# Tuning a minibinder against a Caldilinea transposase

The target is a putative transposase from Caldilinea, possibly just one domain of it.

Target sequence: MAQPPAHPTARMTRMEVLHPHYASLDIHKKTVVACALTTEPNGRLRRQIRTFGTMTAELLALGDRLQTLGVRTVVMESTSEFWKPVYDLLEGRFELLVVNA

Starting binder: MIEEIFKLFAKVKEEMKNDKEIYKRLDNLEKQFEKNVKEGKLSGVILARYMSRLAILEERVKSKKIKSEFDAAIYALEMLSLQ

Modelled complex:
């Protein structure tokens, strides 16, 4: 007997499971540079970089932009205090990872 | 493949040796990558982080030639992630 019919996750490539749409944030006092890495249907990696201000309306626009791009995981560095307000505004919308520099 | 990535890191660092901020960020990324390799901690998410961080630095580079070297490094990381 062959194994059971594939679960949707079982038919995905390891690449698709490991890279579900990702953004990295380079956070400074007054700016956030966001790089979204997404996979196009043809398998190509797409890079989209945009700079946002750090006032609340701009950070909400950042979140909206990332959501529109289908980003699920957002990574930010922990080397300064500037990431904390961004974390607080984005919490609940994405899987947030804070990484030591 | 990993050896090629280290050669590409070294090349972009040399190209940026006169930009202290970018050089320092590249050096930190290279050291973090060395640590990930040594510890066997390379995953798709980790590779995507390096690709993203290099792409952010590339935005600040004005030379088209140097940008192409950044792109080569990013492409090598992408190829590694497909293995």
């Amino acid at each position: 007997m062959a194994q059971p019919p594939a679960h949707p996750t079982a038919r995905m490539t390891r690449m698709e499971v490991l890279h579900p749409h990702y953004a990295s944030l380079d956070i400074h006092k007054k700016t956030v540079v966001a790089c979204a890495l997404t996979t196009e249907p043809n398998g190509r990696l797409r890079r989209q970089i945009r700079t946002f201000g750090t006032m609340t309306a701009e950070l909400l626009a950042l979140g909206d932009r990332l959501q529109t791009l289908g980003v699920r995981t957002v990574v930010m560095e922990s080397t300064s205090e500037f990431w904390k307000p961004v974390y607080d505004l984005l919490e609940g919308r994405f899987e947030l990872l804070v990484v030591n520099a | 493949m990993i050896e090629e990535i280290f050669k590409l890191f070294a090349k972009v660092k040399e190209e940026m040796k006169n930009d202290k901020e970018i050089y320092k960020r590249l050096d930190n990324l290279e050291k973090q990558f060395e640590k990930n390799v040594k510890e066997g901690k390379l995953s798709g998410v980790i590779l995507a982080r390096y690709m993203s961080r290099l792409a952010i630095l590339e935005e600040r580079v004005k030379s088209k030639k140097i940008k192409s070297e950044f792109d080569a490094a990013i492409y090598a990381l992408e190829m590694l992630s497909l293995q």

All structures here are modelled, so every effect on binding is a prediction, not a measurement.

## 1. Arg49Tyr

Q: Arg49, on the binder's third helix, packs against the target's Tyr22 and Val99. Is binding preserved, improved or reduced by Arg49Tyr?

A: Improved, in the prediction, and this variant becomes the current lead. The binder shifts, and Tyr49 rests on the target's Val75 and Val99 while hydrogen bonding to its Glu77. Tyrosine probably suits this spot by offering a ring to the valines and a hydroxyl to the acid.

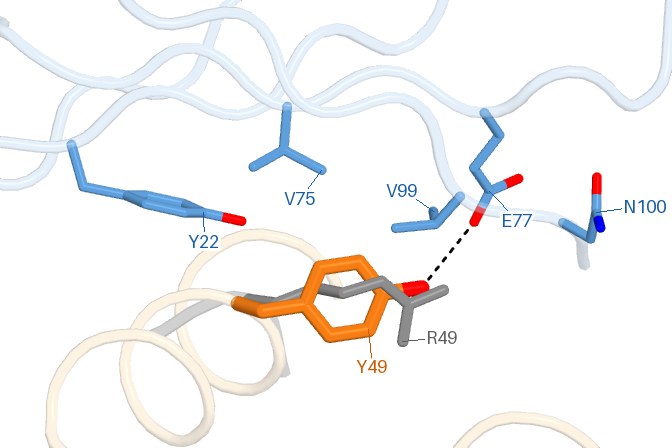
Arg49Tyr near target Tyr22, Val75, Glu77 and Val99, with the old side chain gray, the new one orange and the target's residues blue. Each close-up shows one of several predicted models, with close polar atoms joined by dashes; some don't hold up in repeat predictions, and the text doesn't count them.

## 2. Tyr49Val, Ser52Val, Leu82Gln

Q: Binder Ser52 sits against target Cys35 and Leu37, Leu82 has no lasting contact, and Tyr49 lies as just described. Does binding drop after Tyr49Val, Ser52Val and Leu82Gln?

A: Yes, predicted binding drops. The binder moves, and Val52 meets a broader patch, including target Tyr22 and Val75. But Val49 keeps only Val75, and binder Arg53 loses its bonds to target Leu25 and Asp26. These losses may matter, though no single mutation can be blamed.

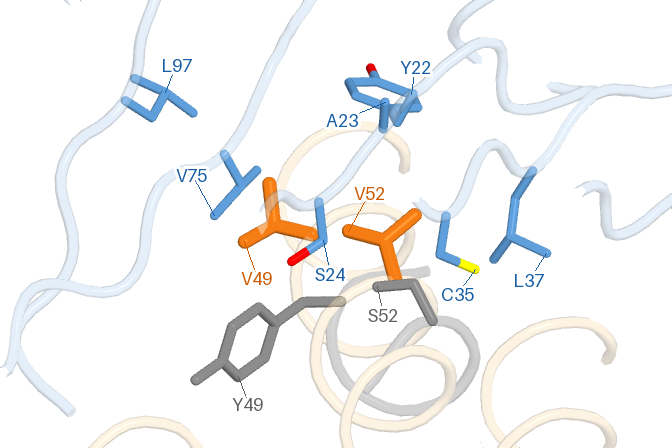
Ser52Val and Tyr49Val beside target Tyr22, Ser24, Cys35, Leu37 and Val75.

## 3. Arg53His, Ile56Trp, Glu58Trp

Q: Binder Arg53 forms salt bridges with target Asp26 and Glu77 and bonds to the Leu25 backbone. Binder Ile56 touches target Asp26, Val33 and Cys35, while Glu58 pairs with target Arg47. Would you expect Arg53His, Ile56Trp and Glu58Trp to help engagement?

A: No, they are predicted to hinder it severely. The model finds no reliable placement for the binder, so new contacts cannot be read. Adding bulky rings while removing charge pairs may be too much for this helix face.

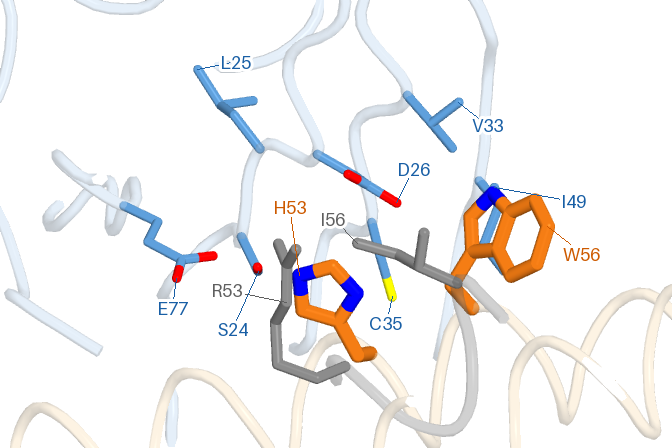
Ile56Trp and Arg53His with target Leu25, Asp26, Val33, Cys35 and Glu77.

## 4. Arg53Lys

Q: Binder Arg53 holds the target's Asp26, Glu77 and Leu25 backbone. What does Arg53Lys do to complex formation?

A: It is predicted to leave it about the same, and the lead stands. Lys53 keeps both salt bridges but not the backbone hydrogen bond, which therefore seems dispensable here.

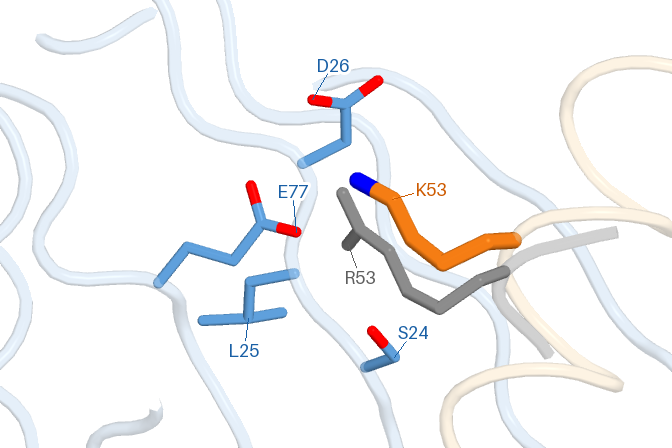
Arg53Lys facing target Ser24, Leu25, Asp26 and Glu77.

## 5. Gln32Asn

Q: Gln32, on the binder's second helix, grazes target Asn100 and Ala101. Would binding be better or worse after Gln32Asn?

A: Neither, it is expected to be similar, so Gln32 stays. The shorter amide just brushes Ala101, and there was probably little to lose.

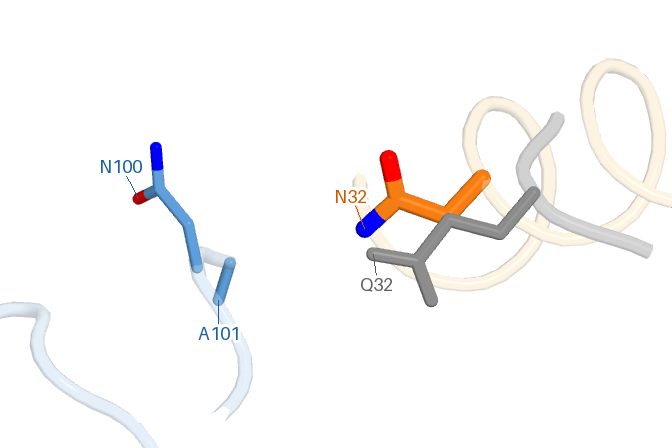
Gln32Asn near target Asn100 and Ala101.

## 6. Ser52Gly

Q: Binder Ser52 lies against Cys35 and Leu37 on the target's sheet. Does the Ser52Gly variant bind more tightly or more loosely than the current lead?

A: More tightly, by prediction, and it takes over as lead. Gly52 only skims target Ser24, Cys35 and Leu37. Binder Ile46 gains contact with target Val99, while Arg53 loses its backbone hydrogen bond. Glycine usually costs a helix some stability, but here it may let the helix settle closer to the sheet.

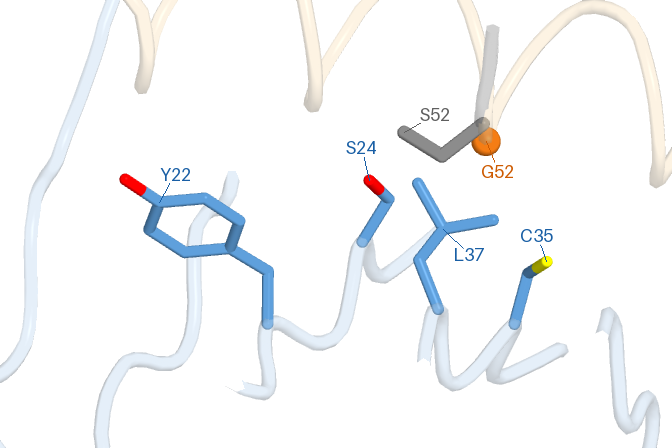
Ser52Gly over target Tyr22, Ser24, Cys35 and Leu37.

## 7. Gln32Phe

Q: In this lead, binder Gln32 hydrogen bonds to target Glu77 and touches Asn100. Is binding preserved, improved or reduced by Gln32Phe?

A: Preserved, the model suggests, and the lead is unchanged. Phe32 lies against target Thr79 and Asn100, perhaps making up in packing for the lost hydrogen bond.

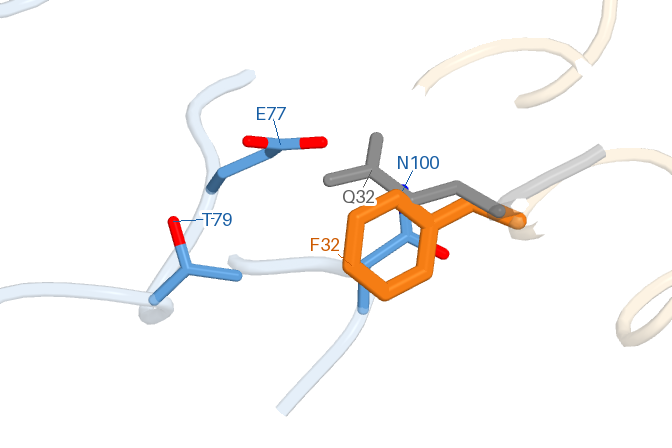
Gln32Phe beside target Glu77, Thr79 and Asn100.

## 8. Gln32Glu, Ala48Lys, Tyr49Met

Q: Binder Gln32 bonds to target Glu77, Ala48 touches target Tyr22, and Tyr49 now covers target Val75, Met76, Glu77 and Val99, with a backbone hydrogen bond to Ser24. Does binding go down after Gln32Glu, Ala48Lys and Tyr49Met?

A: Yes, predicted binding falls sharply. Lys48 still meets Tyr22, but Met49 retains only Val75, and Glu32 merely grazes Val99. Losing the ring and placing an acid near Glu77 are both plausible costs, which this variant cannot separate.

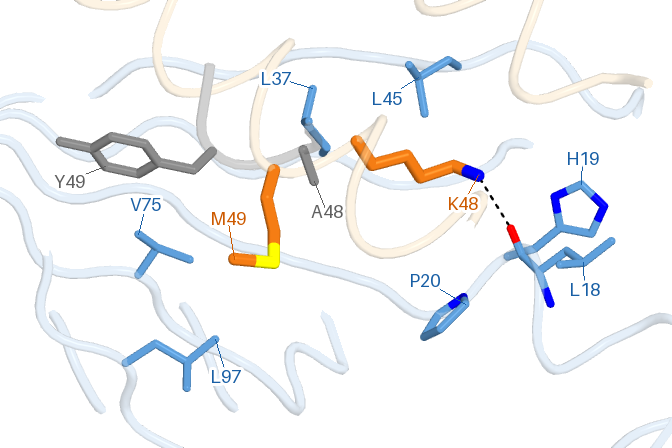
Tyr49Met and Ala48Lys among target Leu18, Leu37, Val75 and Leu97.

## 9. Ile46Met

Q: Binder Ile46 leans on target Val99. Would you expect Ile46Met to help engagement?

A: No, it is predicted to hinder it, so Ile46 stays. Met46 still touches Val99, and binder Glu78 even gains contact with target Leu45. The contacts do not explain the decline.

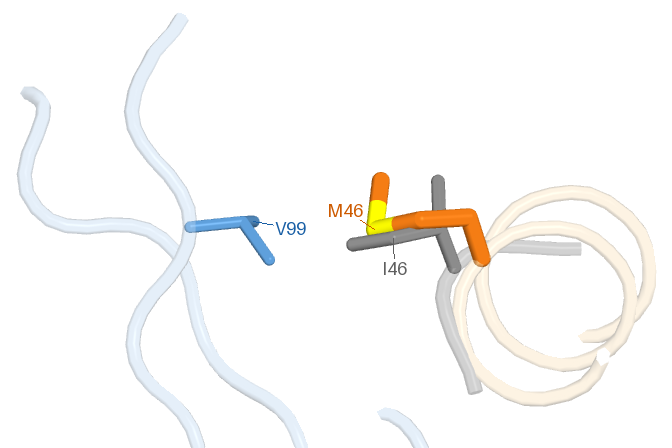
Ile46Met next to target Val99.

## 10. Val45Pro

Q: Val45, near the start of the binder's third helix, packs against target Tyr22 and Leu97. How does Val45Pro affect complex formation?

A: Complex formation is predicted to be favoured, making this the current lead. Pro45 keeps the same partners, so new contacts are not the explanation. Proline fits well in a helix's first turn and may stiffen it while still offering a nonpolar surface.

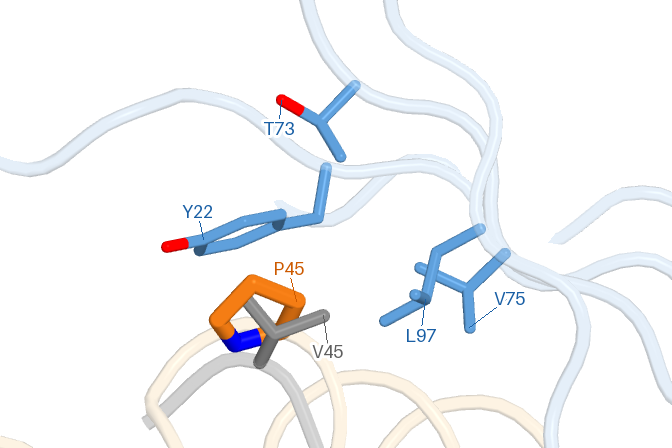
Val45Pro by target Tyr22, Thr73, Val75 and Leu97.

## 11. Lys35Arg

Q: Lys35, on the binder's second helix, only just reaches target Asn100. Would binding be better or worse after Lys35Arg?

A: Neither, it should be similar in the model, and Lys35 remains. Arg35 brushes target Ala101 instead. Swapping like charges at the interface's rim probably changes little.

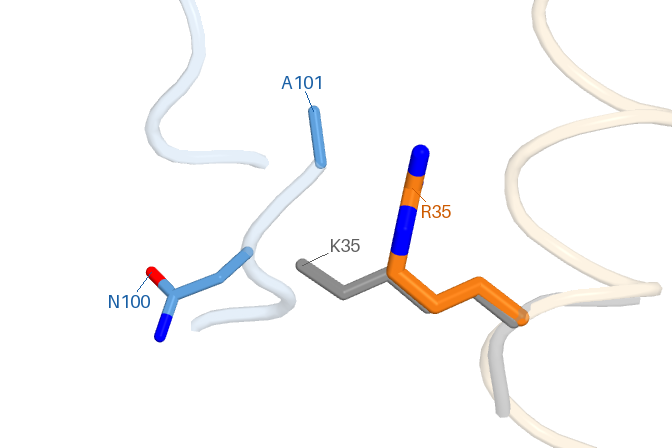
Lys35Arg near target Asn100 and Ala101.

## 12. Arg53Tyr

Q: Binder Arg53 rests on target Asp26 and pairs with both it and Glu77. Does the Arg53Tyr variant bind more tightly or more loosely than the current lead?

A: Much more loosely, according to the prediction. Tyr53 still touches Asp26, but both salt bridges are gone. A rigid ring probably fits this polar site badly, supplying no hydrogen bonds in their place.

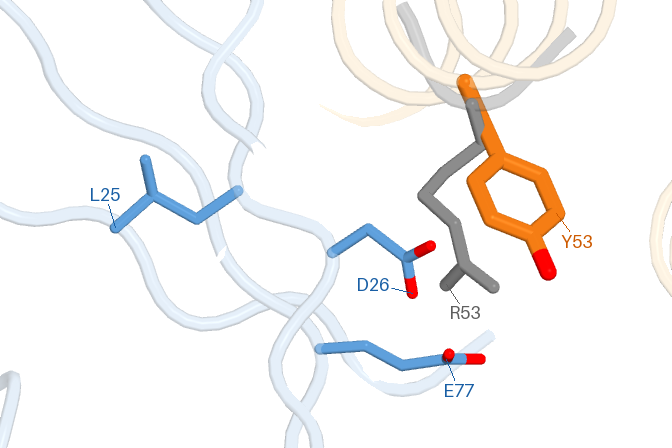
Arg53Tyr facing target Leu25, Asp26 and Glu77.

## 13. Gln32Leu, Tyr50Phe, Ala55Arg

Q: Binder Gln32 bonds to target Glu77, Tyr50 grazes target Val99, and Ala55 skims target Cys35, Arg47 and Ile49. Is binding preserved, improved or reduced by Gln32Leu, Tyr50Phe and Ala55Arg?

A: Greatly reduced, the model predicts. Leu32 packs against target Glu77, Val99 and Ala101, and Phe50 has no stable contact. Arg55 presses against target Arg47, which loses its salt bridges to binder Glu58 and Asp71. Charge repulsion is a likely contributor, though it is not tested alone.

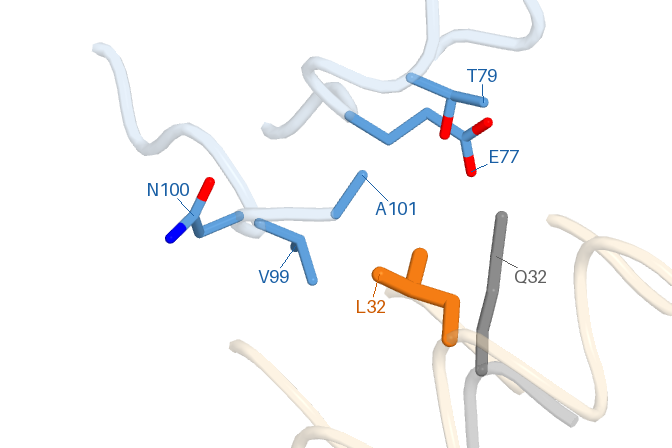
Gln32Leu with target Glu77, Thr79, Val99, Asn100 and Ala101.

## 14. Gly44Pro, Arg53Gln, Glu59Asp

Q: Binder Gly44 brushes target Tyr22, Arg53 pairs with target Asp26 and Glu77, and Glu59 touches target Ile49. Does binding go down after Gly44Pro, Arg53Gln and Glu59Asp?

A: No, predicted binding goes up, and all three are carried forward. Pro44 and Asp59 keep their predecessors' contacts. Gln53 hydrogen bonds to target Ser24 and the Leu25 backbone, while binder Arg25 picks up the salt bridge to Glu77. Position 53 can thus apparently do without a charge when other polar contacts compensate. Pro44 may also steady the helix start, but the credit cannot be divided.

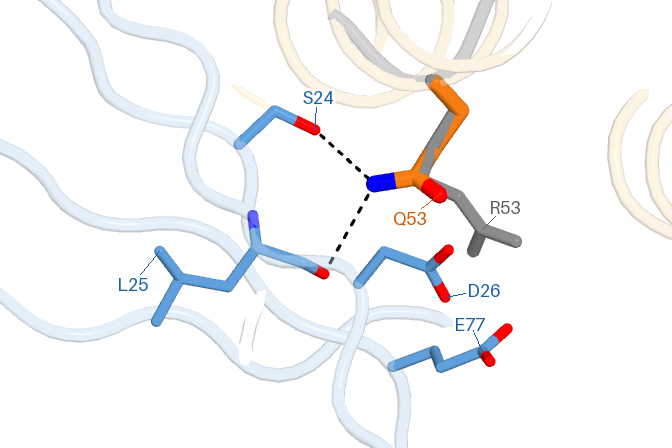
Arg53Gln beside target Ser24, Leu25, Asp26 and Glu77.

## 15. Tyr50His, Ala55Tyr, Asp59Glu

Q: Binder Tyr50 grazes target Val99 and Asn100, Ala55 skims target Cys35, Arg47 and Ile49, and Asp59 touches that same Ile49. Would you expect Tyr50His, Ala55Tyr and Asp59Glu to help engagement?

A: No, they are expected to hinder it, and the lead holds. His50 makes no lasting contact, and Glu59 stays on Ile49. Tyr55 packs against target Cys35, Leu37 and Arg47, but binder Asp71 loses its bridge to Arg47 and binder Asn36 its bond to Asn100. Bulk at position 55 may disturb Arg47, although the other mutations could contribute.

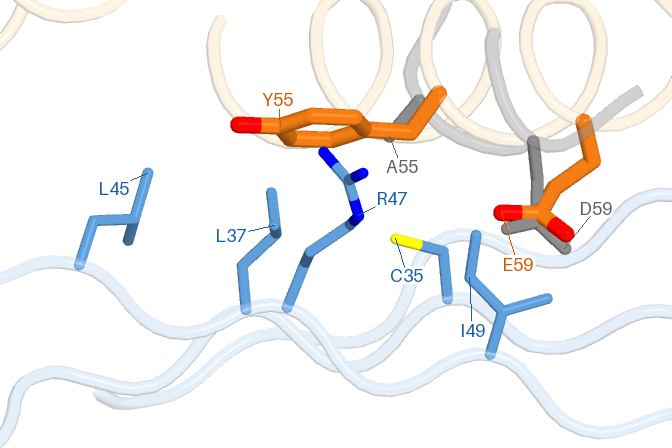
Ala55Tyr and Asp59Glu near target Cys35, Leu37, Arg47 and Ile49.

## 16. Arg25Lys

Q: Arg25, on the binder's second helix, bridges target Asp26 and Glu77. What does Arg25Lys do to complex formation?

A: It is predicted to have little effect, so Arg25 is kept. Lys25 pairs only with Asp26, suggesting that the positive charge can serve without reaching both acids.

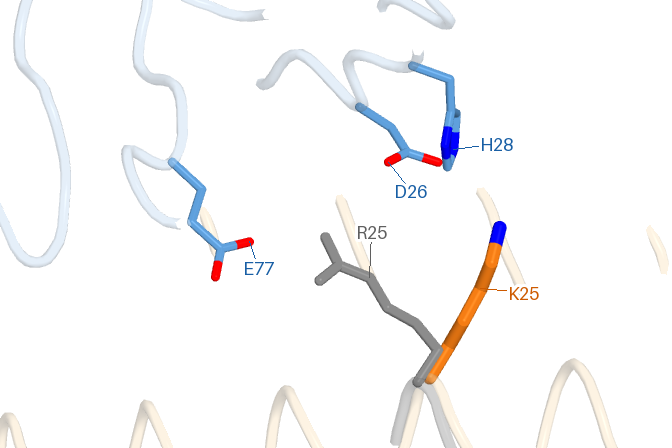
Arg25Lys with target Asp26, His28 and Glu77.

## 17. Ala48Arg

Q: Binder Ala48 sits against target Tyr22. Would binding be better or worse after Ala48Arg?

A: Worse, in the prediction, so Ala48 stays. Arg48 keeps the Tyr22 packing and adds backbone-mediated hydrogen bonds with target Leu18 and Tyr22. These gains do not explain the result, but a long, charged side chain may be costly to bury here.

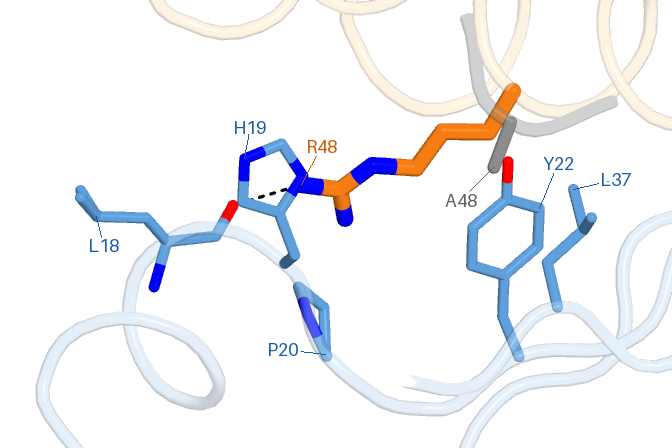
Ala48Arg among target Leu18, His19, Pro20, Tyr22 and Leu37.

## What this target wants

The best design is variant 14, which carries Gly44Pro, Val45Pro, Arg49Tyr, Ser52Gly, Arg53Gln and Glu59Asp. It is predicted to bind far better than the starting binder, with a confidently modelled interface.

Final binder: MIEEIFKLFAKVKEEMKNDKEIYKRLDNLEKQFEKNVKEGKLSPPILAYYMGQLAILEDRVKSKKIKSEFDAAIYALEMLSLQ

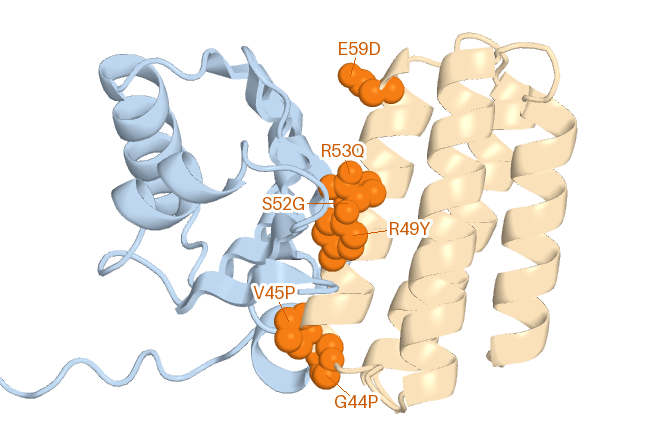
The whole final complex, with the target pale blue, the binder pale orange and side chains that differ from the start as orange spheres.

The predictions favor a binder whose third helix lies close against the target's sheet. Tyr49 is central, covering target Val75, Met76 and Val99 and bonding to Glu77. Around it, compact residues do well: Pro45 on target Tyr22 and Leu97, Ala48 on Tyr22, and glycine at 52. Binder Met51 and Ile56 add nonpolar packing, the first on target Leu45 and the second on Val33 and Cys35, and isoleucine is preferred to methionine at 46.

At the polar edges, the models favor a flexible hydrogen bond donor at binder position 53 (arginine, lysine or, as part of variant 14, glutamine) and support either arginine or lysine at 25, facing target Asp26. They also favor keeping the binder's acidic Glu58 and Asp71 paired with target Arg47. Binder positions 32 and 35 tolerate the single swaps tried.

The predictions argue against tyrosine at 53 and long, positive side chains at 48. Less certainly, since these come only in combinations, they also discourage giving up Tyr49 or putting bulk or positive charge at 55.